The target is a DNA-binding protein from Pseudomonadota.

Target sequence: MNKAILINTEMIERDLFERHGPMISDDALRIALGYRSMDAFRQALTRKTVPIPIFSVENRRGKYALVKDLAFWLAKQRNESIQ

Starting nanobody, numbered sequentially along the chain: EVQLLESGGGEVQPGGSLRLSCAASGFTYKILFMSWYRQAPGKQREWVSTIDDSGILFYAESVKGRFTISRDNAKNTLYLQMSSLRAEDTAVYYCAAIVLIGYSDYGNPPRYSAYWGQGTLVTVKP

All structures and outcomes here come from computational prediction, not from laboratory measurement.

## Step 1: Leucine in CDR1

Does the nanobody's S35L variant bind less or more avidly than the starting design, our first baseline?

Result: Less avidly, by prediction. Binder S35 only grazes target P22, and with leucine there the complex cannot be modelled reliably. The larger side chain may lack room.

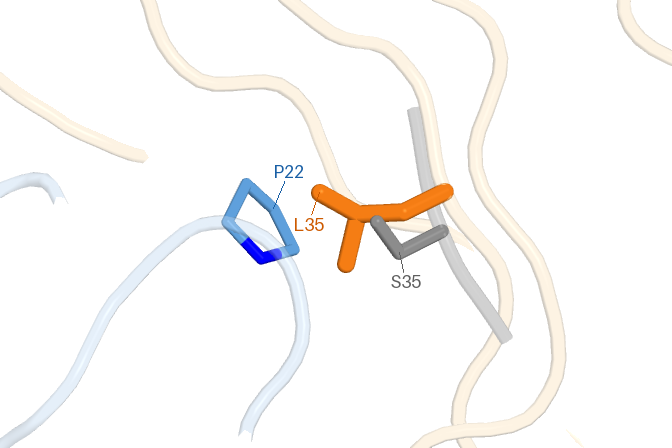
S35L beside target P22, with the old side chain in gray, the new one in orange and the target in blue. The close-ups each come from a single predicted structure, whose polar contacts are dashed; a bond that most other predictions lack is treated as absent in the text.

## Step 2: Across CDR2 and CDR3

Is binding preserved with F58Y/A96R/I98Y?

Result: No, predicted binding is sharply reduced. In the baseline, binder F58 rests on target F17, A96 skims target M23, and I98 nestles against target P22, M23 and L66. Extra bulk or charge may disturb this hydrophobic patch, but the variant's placement is uncertain and no single substitution can be blamed.

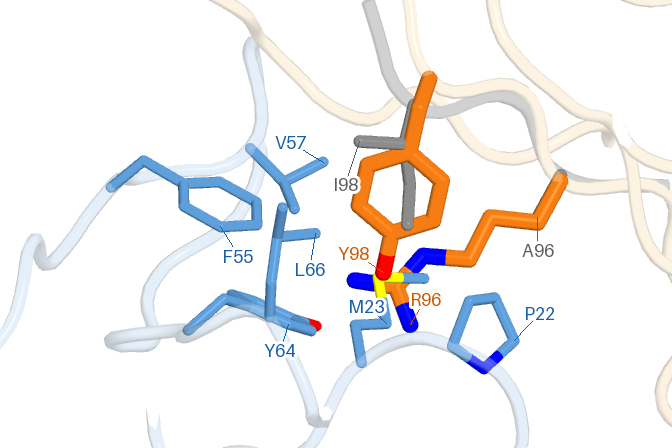
I98Y and A96R laid onto the baseline pose, near target P22, M23, Y64 and L66.

## Step 3: Aspartate at 115

If we make Y115D, do we lose affinity?

Result: Yes, predicted affinity falls steeply, and no dependable binding arrangement emerges. Binder Y115 lies against target E58. Aspartate removes the ring and would bring a negative charge near that glutamate, a plausible double penalty.

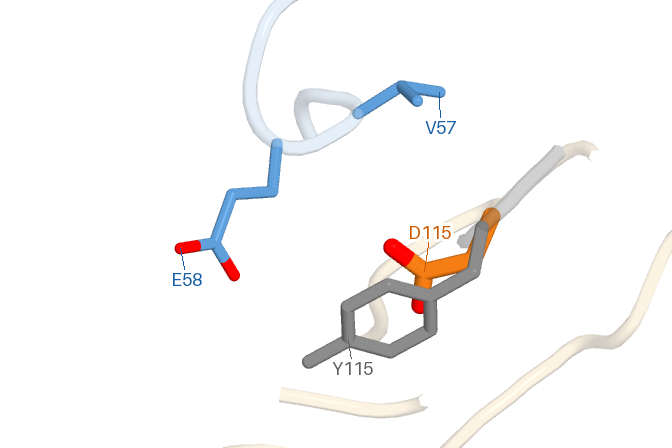
Y115D laid onto the baseline pose, with target V57 and E58.

## Step 4: Asparagine at 112

Does Y112N bind less or more tightly than the baseline?

Result: Far less tightly, the prediction says. Binder Y112, in CDR3, covers target F55 and L66. A short, polar asparagine probably cannot cover these greasy side chains, although its own contacts remain unresolved.

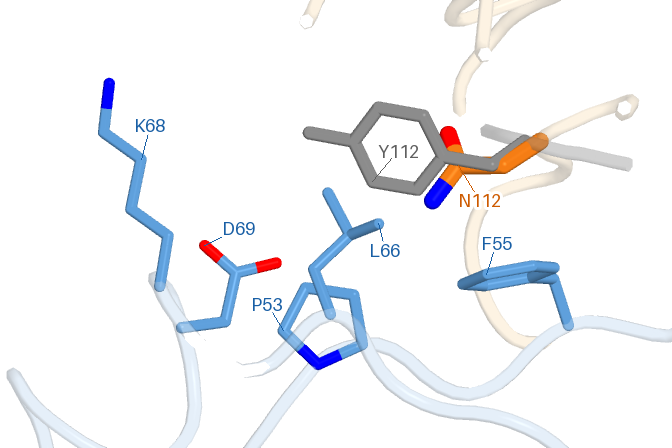
Y112N with target P53, F55, L66, K68 and D69.

## Step 5: Tryptophan in CDR1

Does binding survive S35W?

Result: No, computed binding is greatly reduced, with no clear docking position. Tryptophan fares worse than leucine did, which supports the idea that space near target P22 is tight.

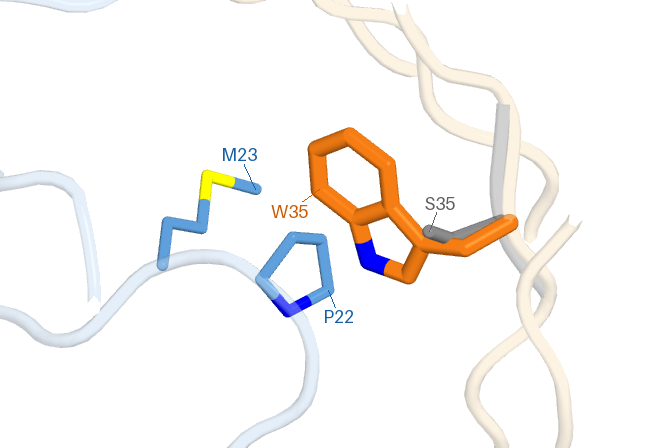
S35W laid onto the baseline pose, beside target P22 and M23.

## Step 6: Valine at 33

Does F33V cost us affinity?

Result: Yes, modelled affinity falls. Binder F33, in CDR1, sits against target F17 and P22. Valine is also hydrophobic but may be too short to reach them, and the variant cannot be placed with confidence.

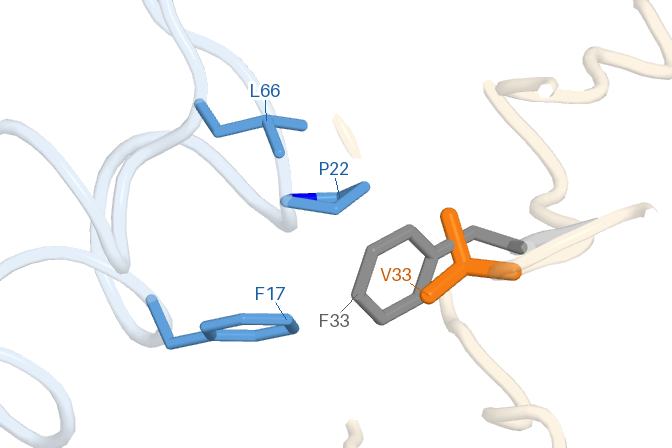
F33V with target F17, P22 and L66.

## Step 7: Positions 59, 112 and 113

Does Y59H/Y112M/S113Y bind less or more avidly?

Result: Much less avidly in the prediction, which gives no trustworthy complex. Binder Y59 only brushes target E18, as S113 does target F55 and S56. Losing the Y112 ring from target F55 and L66 is a natural suspect after step 4, but the substitutions are not separated here.

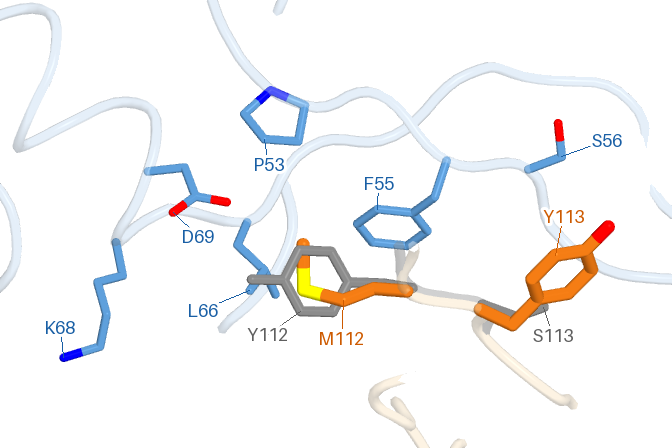
Y112M and S113Y near target P53, F55, S56 and L66.

## Step 8: Positions 33, 109 and 110

Is binding maintained with F33D/P109E/P110L?

Result: No, it is predicted to weaken. Binder F33 gives up the ring that meets target F17 and P22. In CDR3, P109 leans on target P53, which P110 just reaches. Acidic side chains may suit these nonpolar contacts poorly, and losing the prolines may loosen the loop, but the new geometry is uncertain.

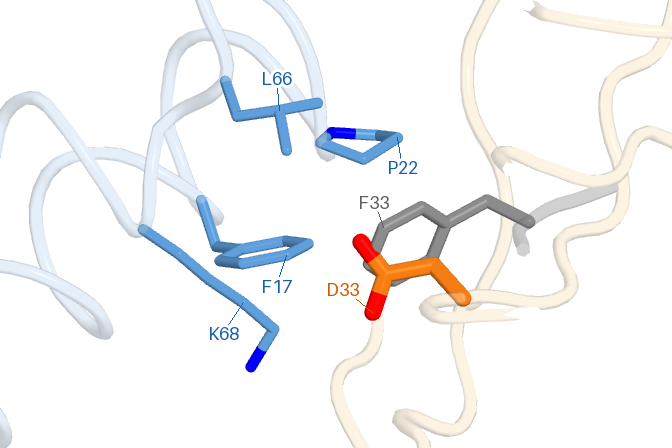
F33D with target F17, P22, L66 and K68.

## Step 9: Tyrosine at 98

If we make I98Y alone, do we lose affinity?

Result: Yes, computed affinity drops heavily, leaving no convincing fit. This substitution is therefore damaging even without its partners from step 2. The space among target P22, M23 and L66 seems to suit a compact isoleucine better than a long ring with a polar tip.

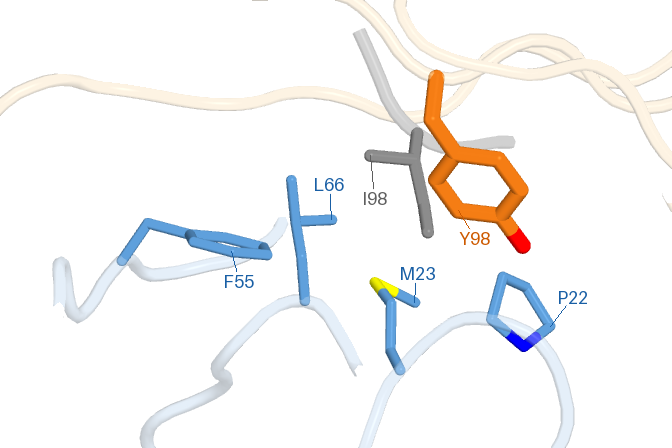
I98Y with target P22, M23, F55 and L66.

## Step 10: Positions 35, 114 and 115

Is S35L/A114L/Y115H a weaker or stronger binder?

Result: Far weaker by prediction, with its position on the target unsettled. S35L is already unfavorable alone. Binder A114 lightly touches target M23 and F55 through E58, so leucine might crowd them, while histidine at 115 offers target E58 a smaller ring. The starting design is still the baseline.

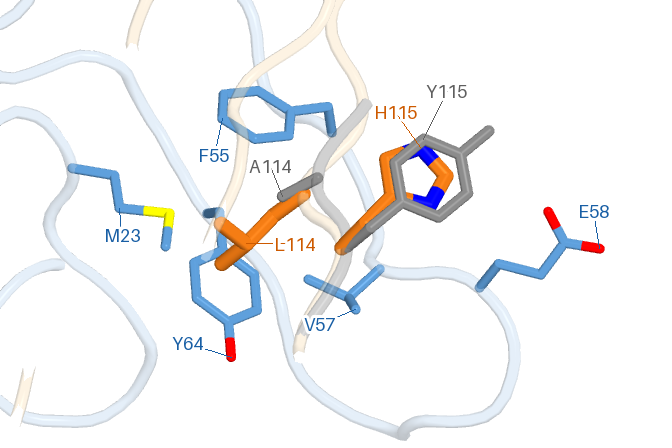
A114L and Y115H laid onto the baseline pose, near target M23, F55, V57 and E58.

## Step 11: Arginine at 109

Is binding preserved with P109R?

Result: Preserved and improved, according to the prediction. Arginine keeps proline's contact with target P53 and adds hydrogen bonds to the backbone of target V50 and I52. Its long side chain ends in donors well suited to backbone carbonyls. Binder P110 and Y112 now settle against P53 too. P109R joins the baseline.

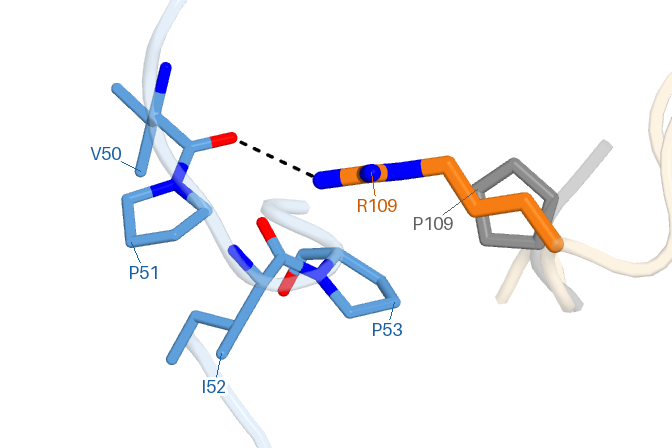
P109R with target V50, P51, I52 and P53.

## Step 12: Positions 32, 33 and 109

Do we give up affinity with L32N/F33L/R109K?

Result: Yes, expected affinity plunges, and the complex is poorly defined. Binder L32 has no lasting target contact, while F33 meets target P22 in this baseline. Leucine may replace that ring poorly, and lysine may not reproduce arginine's hydrogen bonds despite sharing its charge. Their separate effects are unknown.

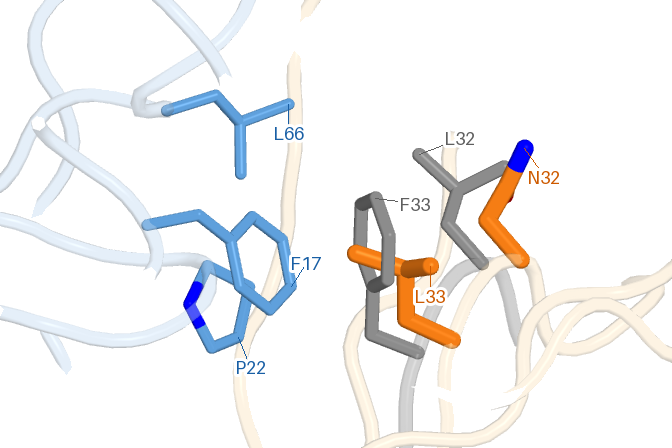
F33L and L32N with target F17, P22 and L66.

## Step 13: Isoleucine in CDR2

Does T50I bind less or more avidly than the baseline?

Result: Far less avidly, as modelled. Binder T50 tucks against target F17, so a greasier residue might seem attractive. Isoleucine could be too large, or threonine's hydroxyl could matter; without a reliable structure, the contacts cannot tell us.

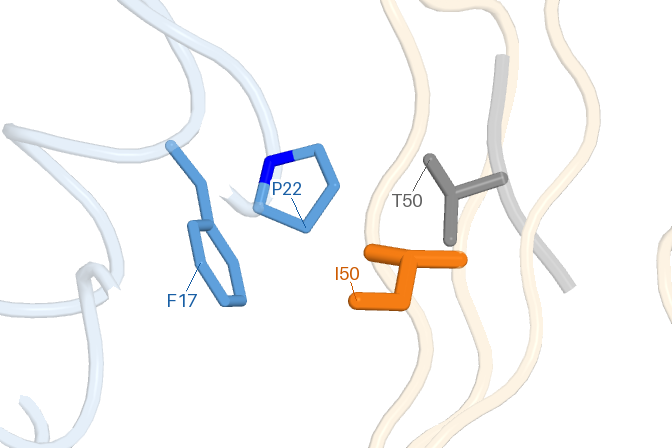
T50I with target F17 and P22.

## Step 14: Glycine at 110

Does binding hold up with P110G?

Result: No, predicted binding is reduced. Glycine hardly reaches target P53, where proline sits snugly, and binder Y112 loses its P53 contact as well. Proline's rigidity may help hold this stretch of CDR3 in place.

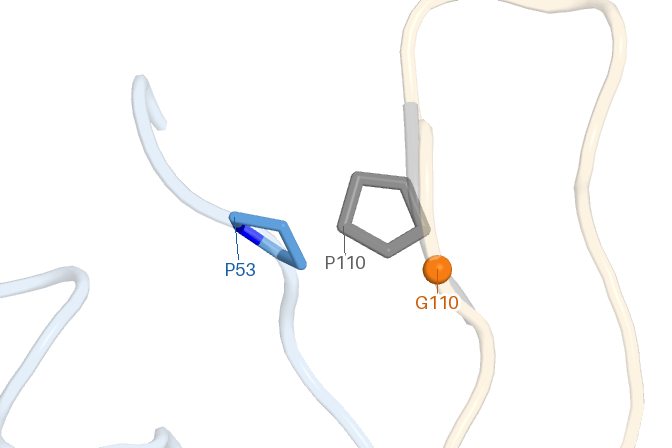
P110G beside target P53.

## Step 15: Tyrosine at 33

If we make F33Y, do we lose affinity?

Result: No, we gain predicted affinity. Binder F33 engages only target P22 in the current baseline, whereas tyrosine also reaches target F17. Together with the valine result, this suggests that a broad aromatic ring suits the site. F33Y is carried forward alongside P109R.

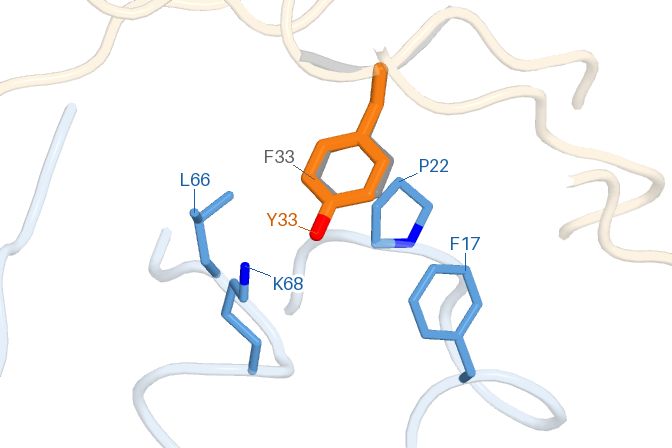
F33Y with target F17, P22, L66 and K68.

## Step 16: Positions 35, 58 and 115

Does S35G/F58R/Y115W bind less or more tightly?

Result: More tightly, by prediction. Binder G35 makes no persistent target contact, R58 lies against target F17 as phenylalanine did, and W115 keeps a ring against target E58. These largely unchanged contacts do not explain the gain, and no substitution can take sole credit. All three are kept.

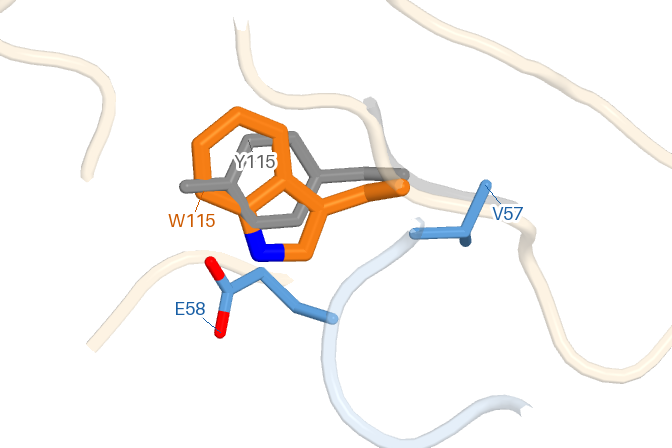
Y115W with target V57 and E58.

## What this target wants

The best design is F33Y/S35G/F58R/P109R/Y115W. It is predicted to bind far better than the start, with a confidently modelled interface.

Final sequence: EVQLLESGGGEVQPGGSLRLSCAASGFTYKILYMGWYRQAPGKQREWVSTIDDSGILRYAESVKGRFTISRDNAKNTLYLQMSSLRAEDTAVYYCAAIVLIGYSDYGNRPRYSAWWGQGTLVTVKP

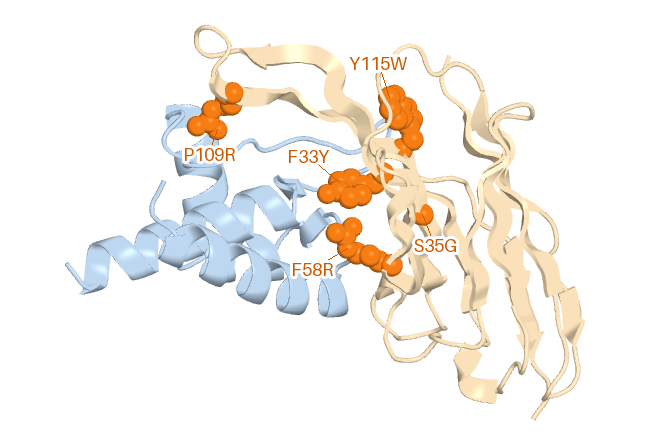
The final complex, with the target in pale blue, the binder in pale orange and side chains that differ from the start as orange spheres.

The predictions favor close, uncrowded coverage of target F17, P22, M23 and L66. On the binder, that means an aromatic ring at 33, preferably tyrosine, isoleucine at 98, threonine at 50 and a small residue at 35. Framework residues Y37, W47 and W116 also contact this region, though they are never varied.

Along target V50 to E58, the predictions favor a CDR3 with arginine at 109 to hydrogen bond to the backbone, and proline at 110 against target P53. They also favor a large aromatic at 115 against target E58, and tyrosine at 112, which in the final model covers target P53, F55 and L66 and hydrogen bonds to target D69.

The changes to avoid are added bulk at binder positions 35, 50 and 98, and short side chains in place of the rings at 33, 112 and 115.